Substitutions in a minibinder against a DUF2384 domain-containing protein

The target is a bacterial DUF2384 domain-containing protein.

Target sequence: MTVALEYPKGLYGPSPLVDLSDRTVRERLGPAAVKAFFRIMEAWGVRDEQARRLLGGMSNGAFYALKKQPERTLDEDRLRRVSLLVGIFKALNILYDEALADRWMQLPNRNRLFGGETPLDYLMSGGLPAFLTLRRLLDARRAG

Starting binder sequence: SEEERREARRKFREAKRRFKEKLREAEENGNLAELANITDELIDYMLELLRRGEYKELLEEYEETLEEFERRFNEVVEREARARS

All structures and outcomes here are computed predictions, not measurements, and real binding may differ.

Q: In round 1, does Thr39Ser + Leu47Phe compromise binding relative to the starting binder, our first working design?

A: Yes, it is predicted to compromise it severely. On the binder's second helix, Thr39 rests against target Leu100, and Leu47 against target Arg141 and Gly144. The variant cannot be placed reliably on the target. Serine gives up a methyl group and phenylalanine adds a bulky ring, so either could spoil the fit.

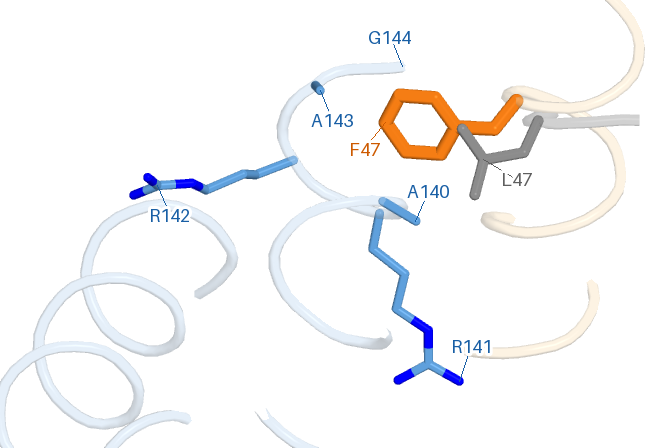
Leu47Phe overlaid on the working design's pose near target Ala140 to Gly144, with the old side chain gray, the new one orange and target residues blue. Here and below, any dashes link polar atoms that lie close in one sampled model; the text counts only contacts that most of the models share.

Q: In round 2, is the Asn74Glu variant a poorer binder than the working design?

A: No, it is predicted to be about equivalent. On the binder's third helix, Asn74 hydrogen-bonds to target Asp97, whereas Glu74 lies against target Ala99. One contact may roughly offset the other. The working design keeps Asn74.

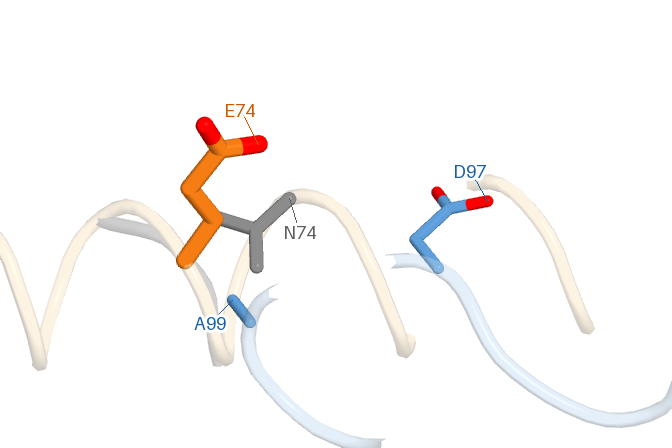
Asn74Glu beside target Asp97 and Ala99.

Q: In round 3, does the Asp40Ile variant bind more tightly than the working design?

A: No; predicted binding is far weaker. Binder Asp40, on the second helix, hydrogen-bonds to target Tyr96 and Trp104 and forms a salt bridge with target Arg141. An isoleucine side chain can do neither, which probably explains why no convincing complex emerges.

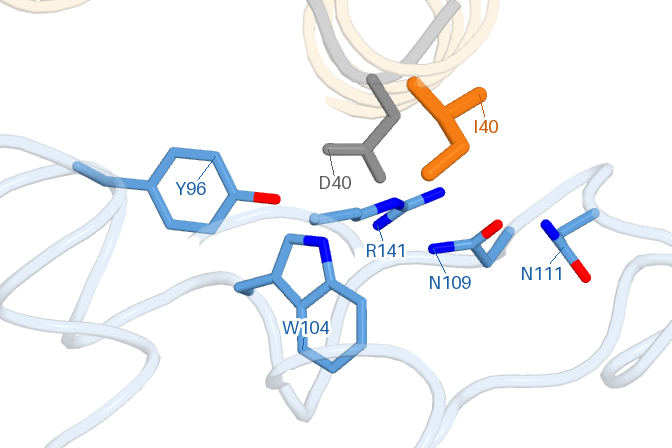
Asp40Ile overlaid on the working design's pose among target Tyr96, Trp104 and Arg141.

Q: In round 4, assuming the Glu70Ile + Phe73Leu variant were built, would it beat the working design?

A: Probably not; it is expected to fall far short. On the binder's third helix, Glu70 touches target Tyr96 and hydrogen-bonds to the backbone of target Asp97, while Phe73 lies across target Ala99, Leu100, Arg103 and Leu107. The variant has no dependable placement. Losing the hydrogen bond, the broad aromatic face or both could be responsible.

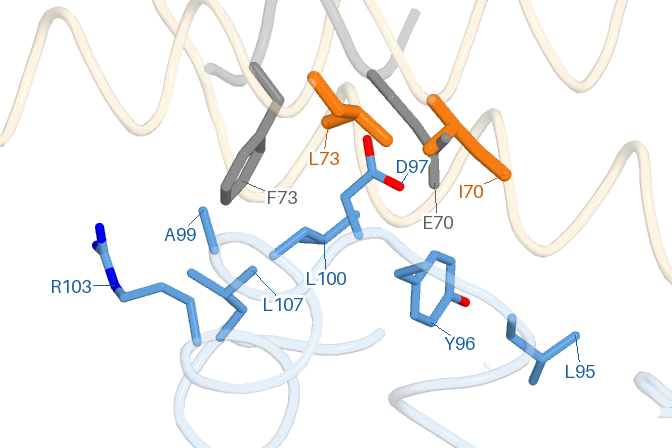
Glu70Ile + Phe73Leu near target Tyr96, Asp97, Leu100 and Arg103.

Q: In round 5, is the Ala33Tyr + Asp40Ser variant worse at binding than the working design?

A: Yes, it is predicted to be much worse. On the binder's second helix, the small Ala33 fits against target Leu107 and Pro108, where tyrosine may be too large. Serine at binder position 40 lacks the charge that pairs with target Arg141. Either could be why the binder's position becomes uncertain.

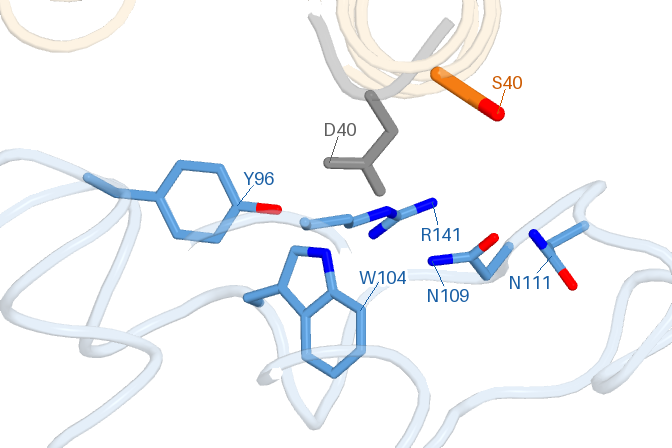
Asp40Ser overlaid on the working design's pose near target Tyr96, Trp104 and Arg141.

Q: In round 6, does Leu47Glu + Asn74Phe compromise binding relative to the working design?

A: Yes, modelled binding suffers badly. Glutamate puts a charge where binder Leu47 offers a nonpolar surface to target Arg141 and Gly144, and phenylalanine cannot keep binder Asn74's hydrogen bond to target Asp97. No clear bound arrangement appears, and the two effects cannot be separated.

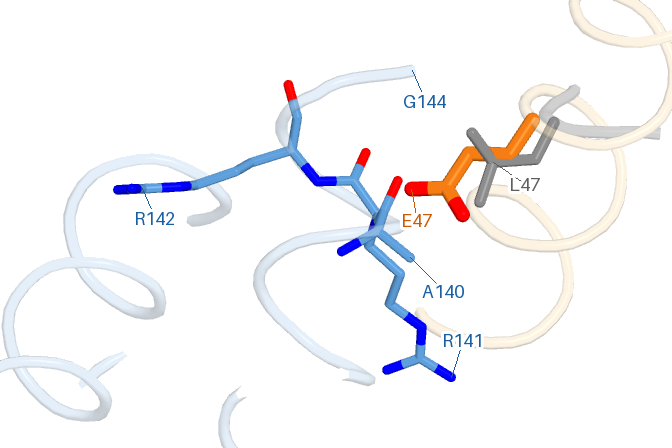
Leu47Glu overlaid on the working design's pose near target Ala140, Arg141 and Gly144.

Q: In round 7, is the Glu70Asn variant a poorer binder than the working design?

A: No, it is predicted to be a far better binder. Binder Glu70 holds its negative charge close to that of target Asp97. The neutral Asn70 still touches target Tyr96 and Asp97 and still hydrogen-bonds to the Asp97 backbone, so the likely benefit is relief from repulsion. Elsewhere, binder Thr39 gains contact with target Tyr96, while binder Leu47 leaves target Arg141 and Gly144. Glu70Asn joins the working design.

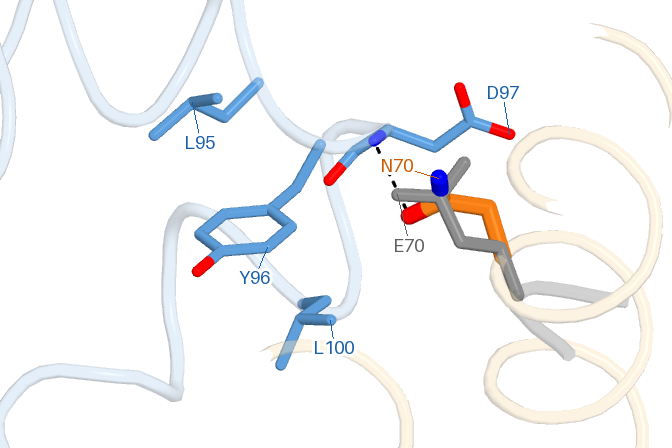
Glu70Asn beside target Leu95, Tyr96, Asp97 and Leu100.

Q: In round 8, does the Tyr62Lys variant bind more tightly than the working design?

A: No; computed binding is weaker. Tyr62, on the binder's third helix, has no consistent target contact, whereas Lys62 hydrogen-bonds to the backbone of target Arg141 and touches Gly144. Binder Leu47 also regains target Arg141, but binder Thr39 loses target Tyr96 and Leu100. The new contacts may come at the expense of more useful packing.

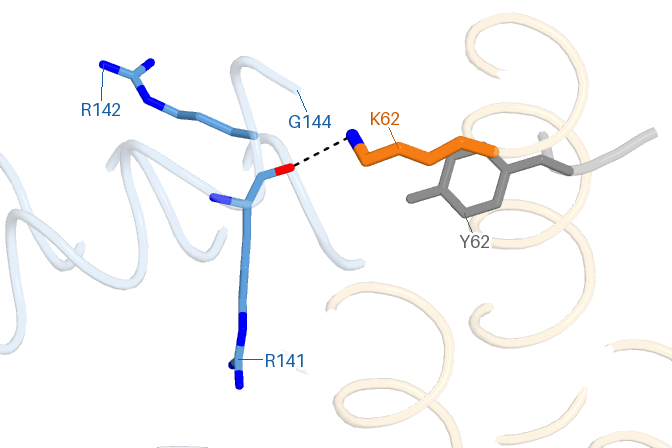
Tyr62Lys near target Arg141, Arg142 and Gly144.

Q: In round 9, assuming the Glu41Lys variant were built, would it beat the working design?

A: Probably not; the prediction puts it far behind. Glu41, on the binder's second helix, forms a salt bridge with target Arg110. Lysine reverses the charge, presumably turning attraction into repulsion, and the variant finds no well-defined place on the target.

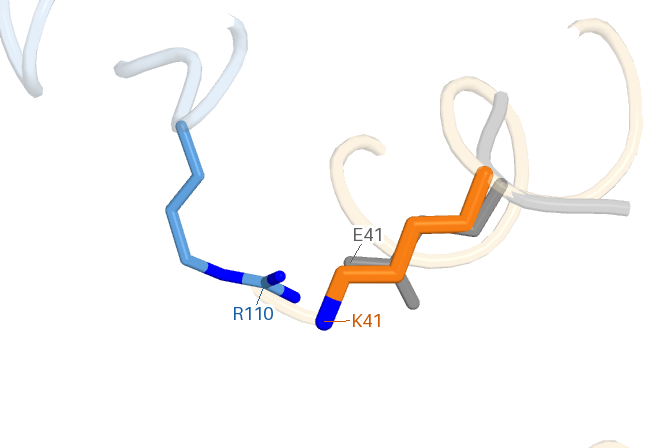
Glu41Lys overlaid on the working design's pose beside target Arg110.

Q: In round 10, is the Asn37Ile variant worse at binding than the working design?

A: Yes, it is expected to be far worse. From the binder's second helix, Asn37 hydrogen-bonds to the backbone of a target loop at Pro108 and Arg110. Ile37 merely leans on target Asn109 and Arg110. The binder shifts, its Ala33 leaving target Leu107 and its Asp40 losing a hydrogen bond that the working design makes to target Asn109. The amide appears to hold the helix in register with the loop.

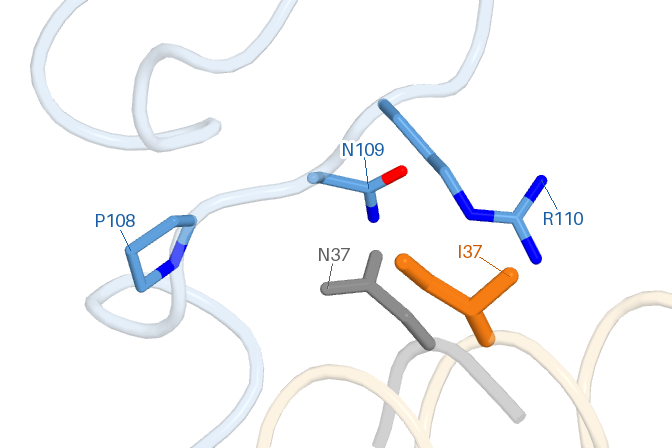
Asn37Ile beside target Pro108, Asn109 and Arg110.

Q: In round 11, does Leu32Lys compromise binding relative to the working design?

A: Yes, the predicted loss is large. Leu32, on the binder's second helix, only grazes target Arg103 and Leu107, yet the variant cannot be placed with confidence. Such light contact does not explain the loss, though a positive charge near target Arg103 may contribute.

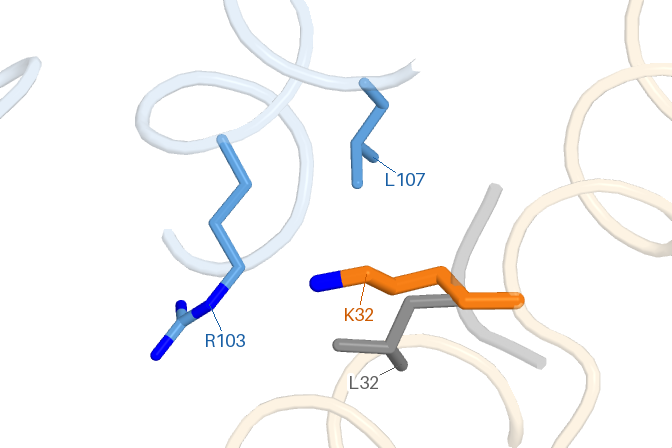
Leu32Lys overlaid on the working design's pose near target Arg103 and Leu107.

Q: In round 12, is the Asp40Thr variant a poorer binder than the working design?

A: Yes, a much poorer one by prediction. Binder Thr40 keeps the hydrogen bond to target Tyr96 but loses those to Trp104 and Asn109, along with the salt bridge to Arg141. Binder Leu47 regains contact with that arginine. A hydroxyl seems unable to replace a carboxylate, which combines negative charge with room for several hydrogen bond donors.

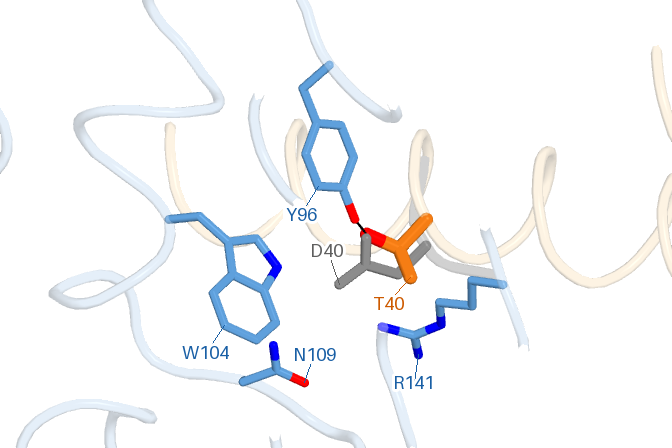
Asp40Thr among target Tyr96, Trp104, Asn109 and Arg141.

Q: In round 13, does the Ala36Ser variant bind more tightly than the working design?

A: No; modelled binding is far weaker. Ala36, on the binder's second helix, brushes target Leu100 and Leu107, and with serine no reliable complex emerges. The slight contacts explain little, but burying a hydroxyl beside leucines without a hydrogen bond partner could be costly.

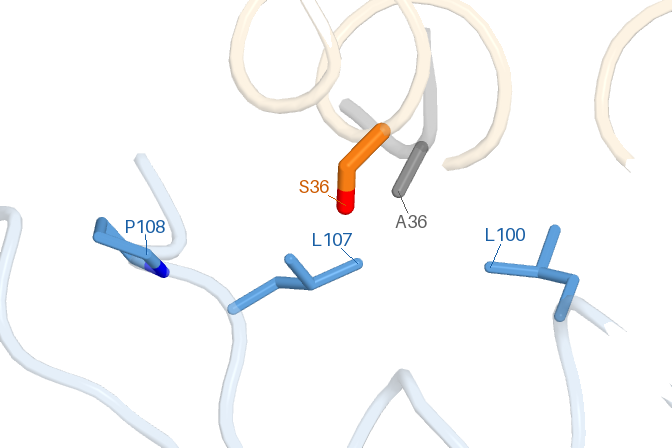
Ala36Ser overlaid on the working design's pose near target Leu100, Leu107 and Pro108.

Q: In round 14, assuming the Asn70Ile variant were built, would it beat the working design?

A: Probably not; it is predicted to fall far short. Binder Ile70 hardly reaches target Asp97, giving up the backbone hydrogen bond there and the contact with target Tyr96. Binder Asn74 also leaves target Ala99, and binder Arg84 approaches the like-charged target Arg103. Removing the negative charge at position 70 is apparently not enough without a group that can hydrogen-bond.

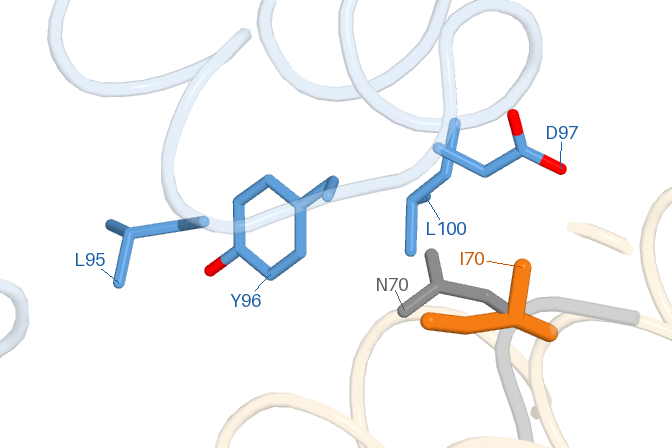
Asn70Ile near target Leu95, Tyr96, Asp97 and Leu100.

Q: In round 15, is the Leu66Ala variant worse at binding than the working design?

A: Yes, it is computed to be far worse. Leu66, on the binder's third helix, just skims target Leu95, and Ala66 has no lasting target contact. Binder Leu32 and Leu47 actually gain packing against target Arg103 and Gly144, respectively. The contacts do not account for the result; leucine may help support the binder's own fold.

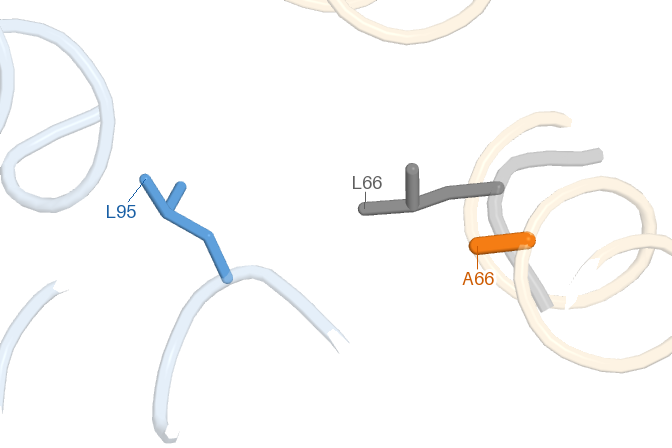
Leu66Ala near target Leu95.

Q: In round 16, does Asn70Arg + Phe73Leu compromise binding relative to the working design?

A: Yes, it is predicted to compromise it. Binder Arg70 hydrogen-bonds to the target backbone at Leu95 instead of Asp97, and Leu73 keeps only target Leu100 from the patch that phenylalanine covers. Binder Thr39 loses its packing, and binder Asp40 its bond to target Asn109. Gains elsewhere, including a salt bridge from binder Glu80 to target Arg103, seem not to compensate. Neither substitution can be blamed alone.

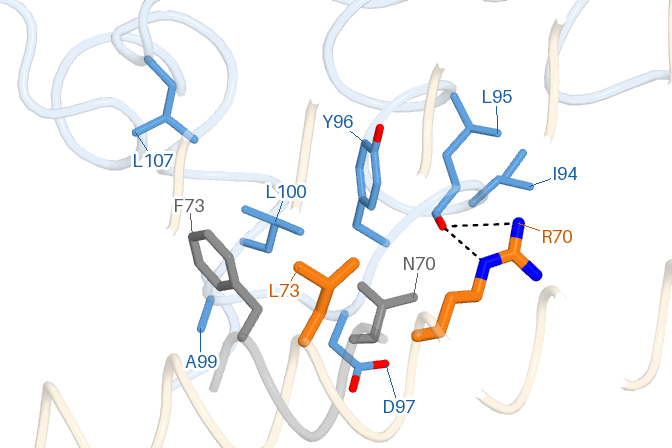
Asn70Arg + Phe73Leu near target Leu95, Asp97, Leu100 and Leu107.

Q: In round 17, is the Phe73Tyr + Val77Leu variant a poorer binder than the working design?

A: Yes, it is expected to be far poorer. Tyrosine brings a hydroxyl to the largely nonpolar patch around target Leu100 and Leu107. Leucine enlarges binder position 77, where valine on the third helix rests against target Arg103. Either could disturb the fit, and the variant's placement is too uncertain to say more.

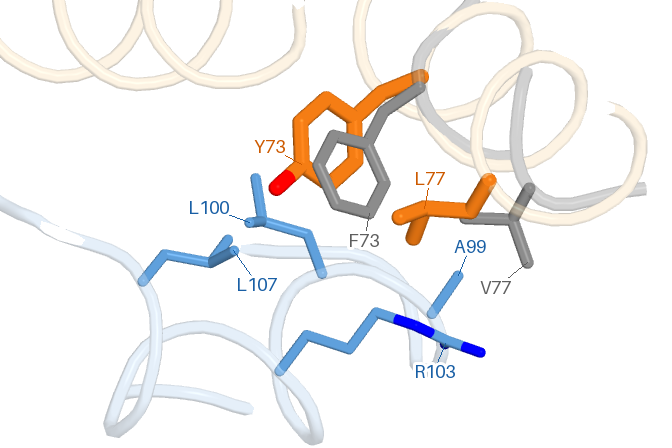
Phe73Tyr + Val77Leu overlaid on the working design's pose near target Ala99, Leu100, Arg103 and Leu107.

Q: In round 18, does the Asp40Tyr variant bind more tightly than the working design?

A: No; predicted binding is much weaker. A large neutral ring replaces the carboxylate held among target Tyr96, Trp104, Asn109 and Arg141, and no credible complex results. Crowding may contribute, but the smaller isoleucine and threonine also fare badly, pointing to the missing carboxylate as the shared cause.

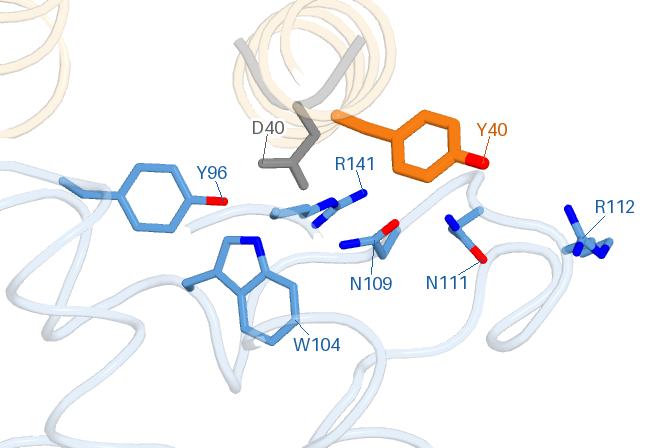
Asp40Tyr overlaid on the working design's pose among target Tyr96, Trp104, Asn109 and Arg141.

Q: In round 19, assuming the Asn74Arg + Val77Tyr variant were built, would it beat the working design?

A: Most likely, yes; it is predicted to bind better. Binder Arg74 keeps asparagine's contact with target Ala99 and adds a salt bridge to target Asp97. Binder Tyr77 lies against target Arg103, as valine does, and also hydrogen-bonds to it. Each adds a polar interaction while preserving packing, so either or both may supply the gain. Both join the working design.

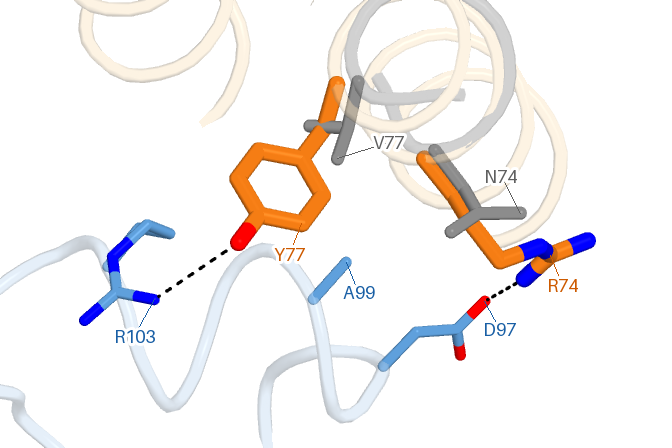
Asn74Arg + Val77Tyr beside target Asp97, Ala99 and Arg103.

The best design overall carries Glu70Asn + Asn74Arg + Val77Tyr. Its interface is modelled with confidence, and it is predicted to bind far better than the starting binder.

Final binder sequence: SEEERREARRKFREAKRRFKEKLREAEENGNLAELANITDELIDYMLELLRRGEYKELLEEYEETLEEFNRRFREVYEREARARS

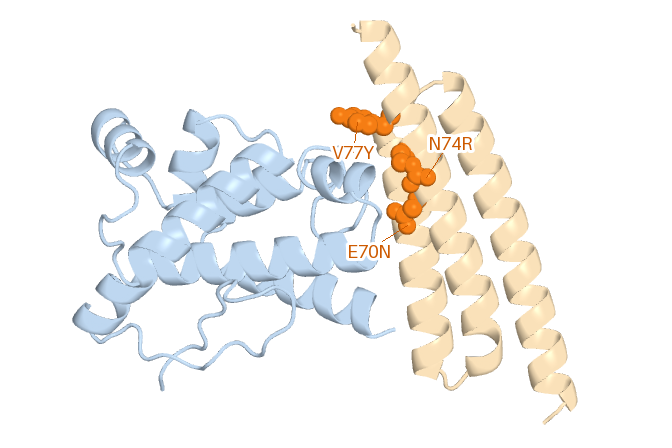
The whole final complex, with the target pale blue, the binder pale orange and the side chains from Glu70Asn + Asn74Arg + Val77Tyr as orange spheres.

Against this target, the predictions favor a second helix that presents acidic side chains to arginines. Binder Asp40 is central, pairing with target Arg141 and hydrogen-bonding to Tyr96, Trp104 and Asn109. They also favor an acid at binder position 41, facing target Arg110, and asparagine at 37, bonding to the loop backbone. Binder Glu34 and Asp44 add salt bridges to target Arg110 and Arg141, respectively, and binder Thr39 and Ile43 add packing, though none of these is tested alone.

On the binder's third helix, the predictions favor a neutral, hydrogen-bonding asparagine at 70 and, taken together, arginine at 74 and tyrosine at 77 to engage target Asp97 and Arg103. Binder Phe73 covers the patch around target Leu100 and looks worth keeping, although it is only ever changed alongside another residue.

In the binder, the predictions argue against replacing Asp40, putting glutamate at 70, exchanging the amide at 37 or 70 for isoleucine, or placing lysine at 32, 41 or 62. They also favor keeping the nonpolar Leu32, Ala36 and Leu66: a residue that scarcely meets the target is not necessarily free to change.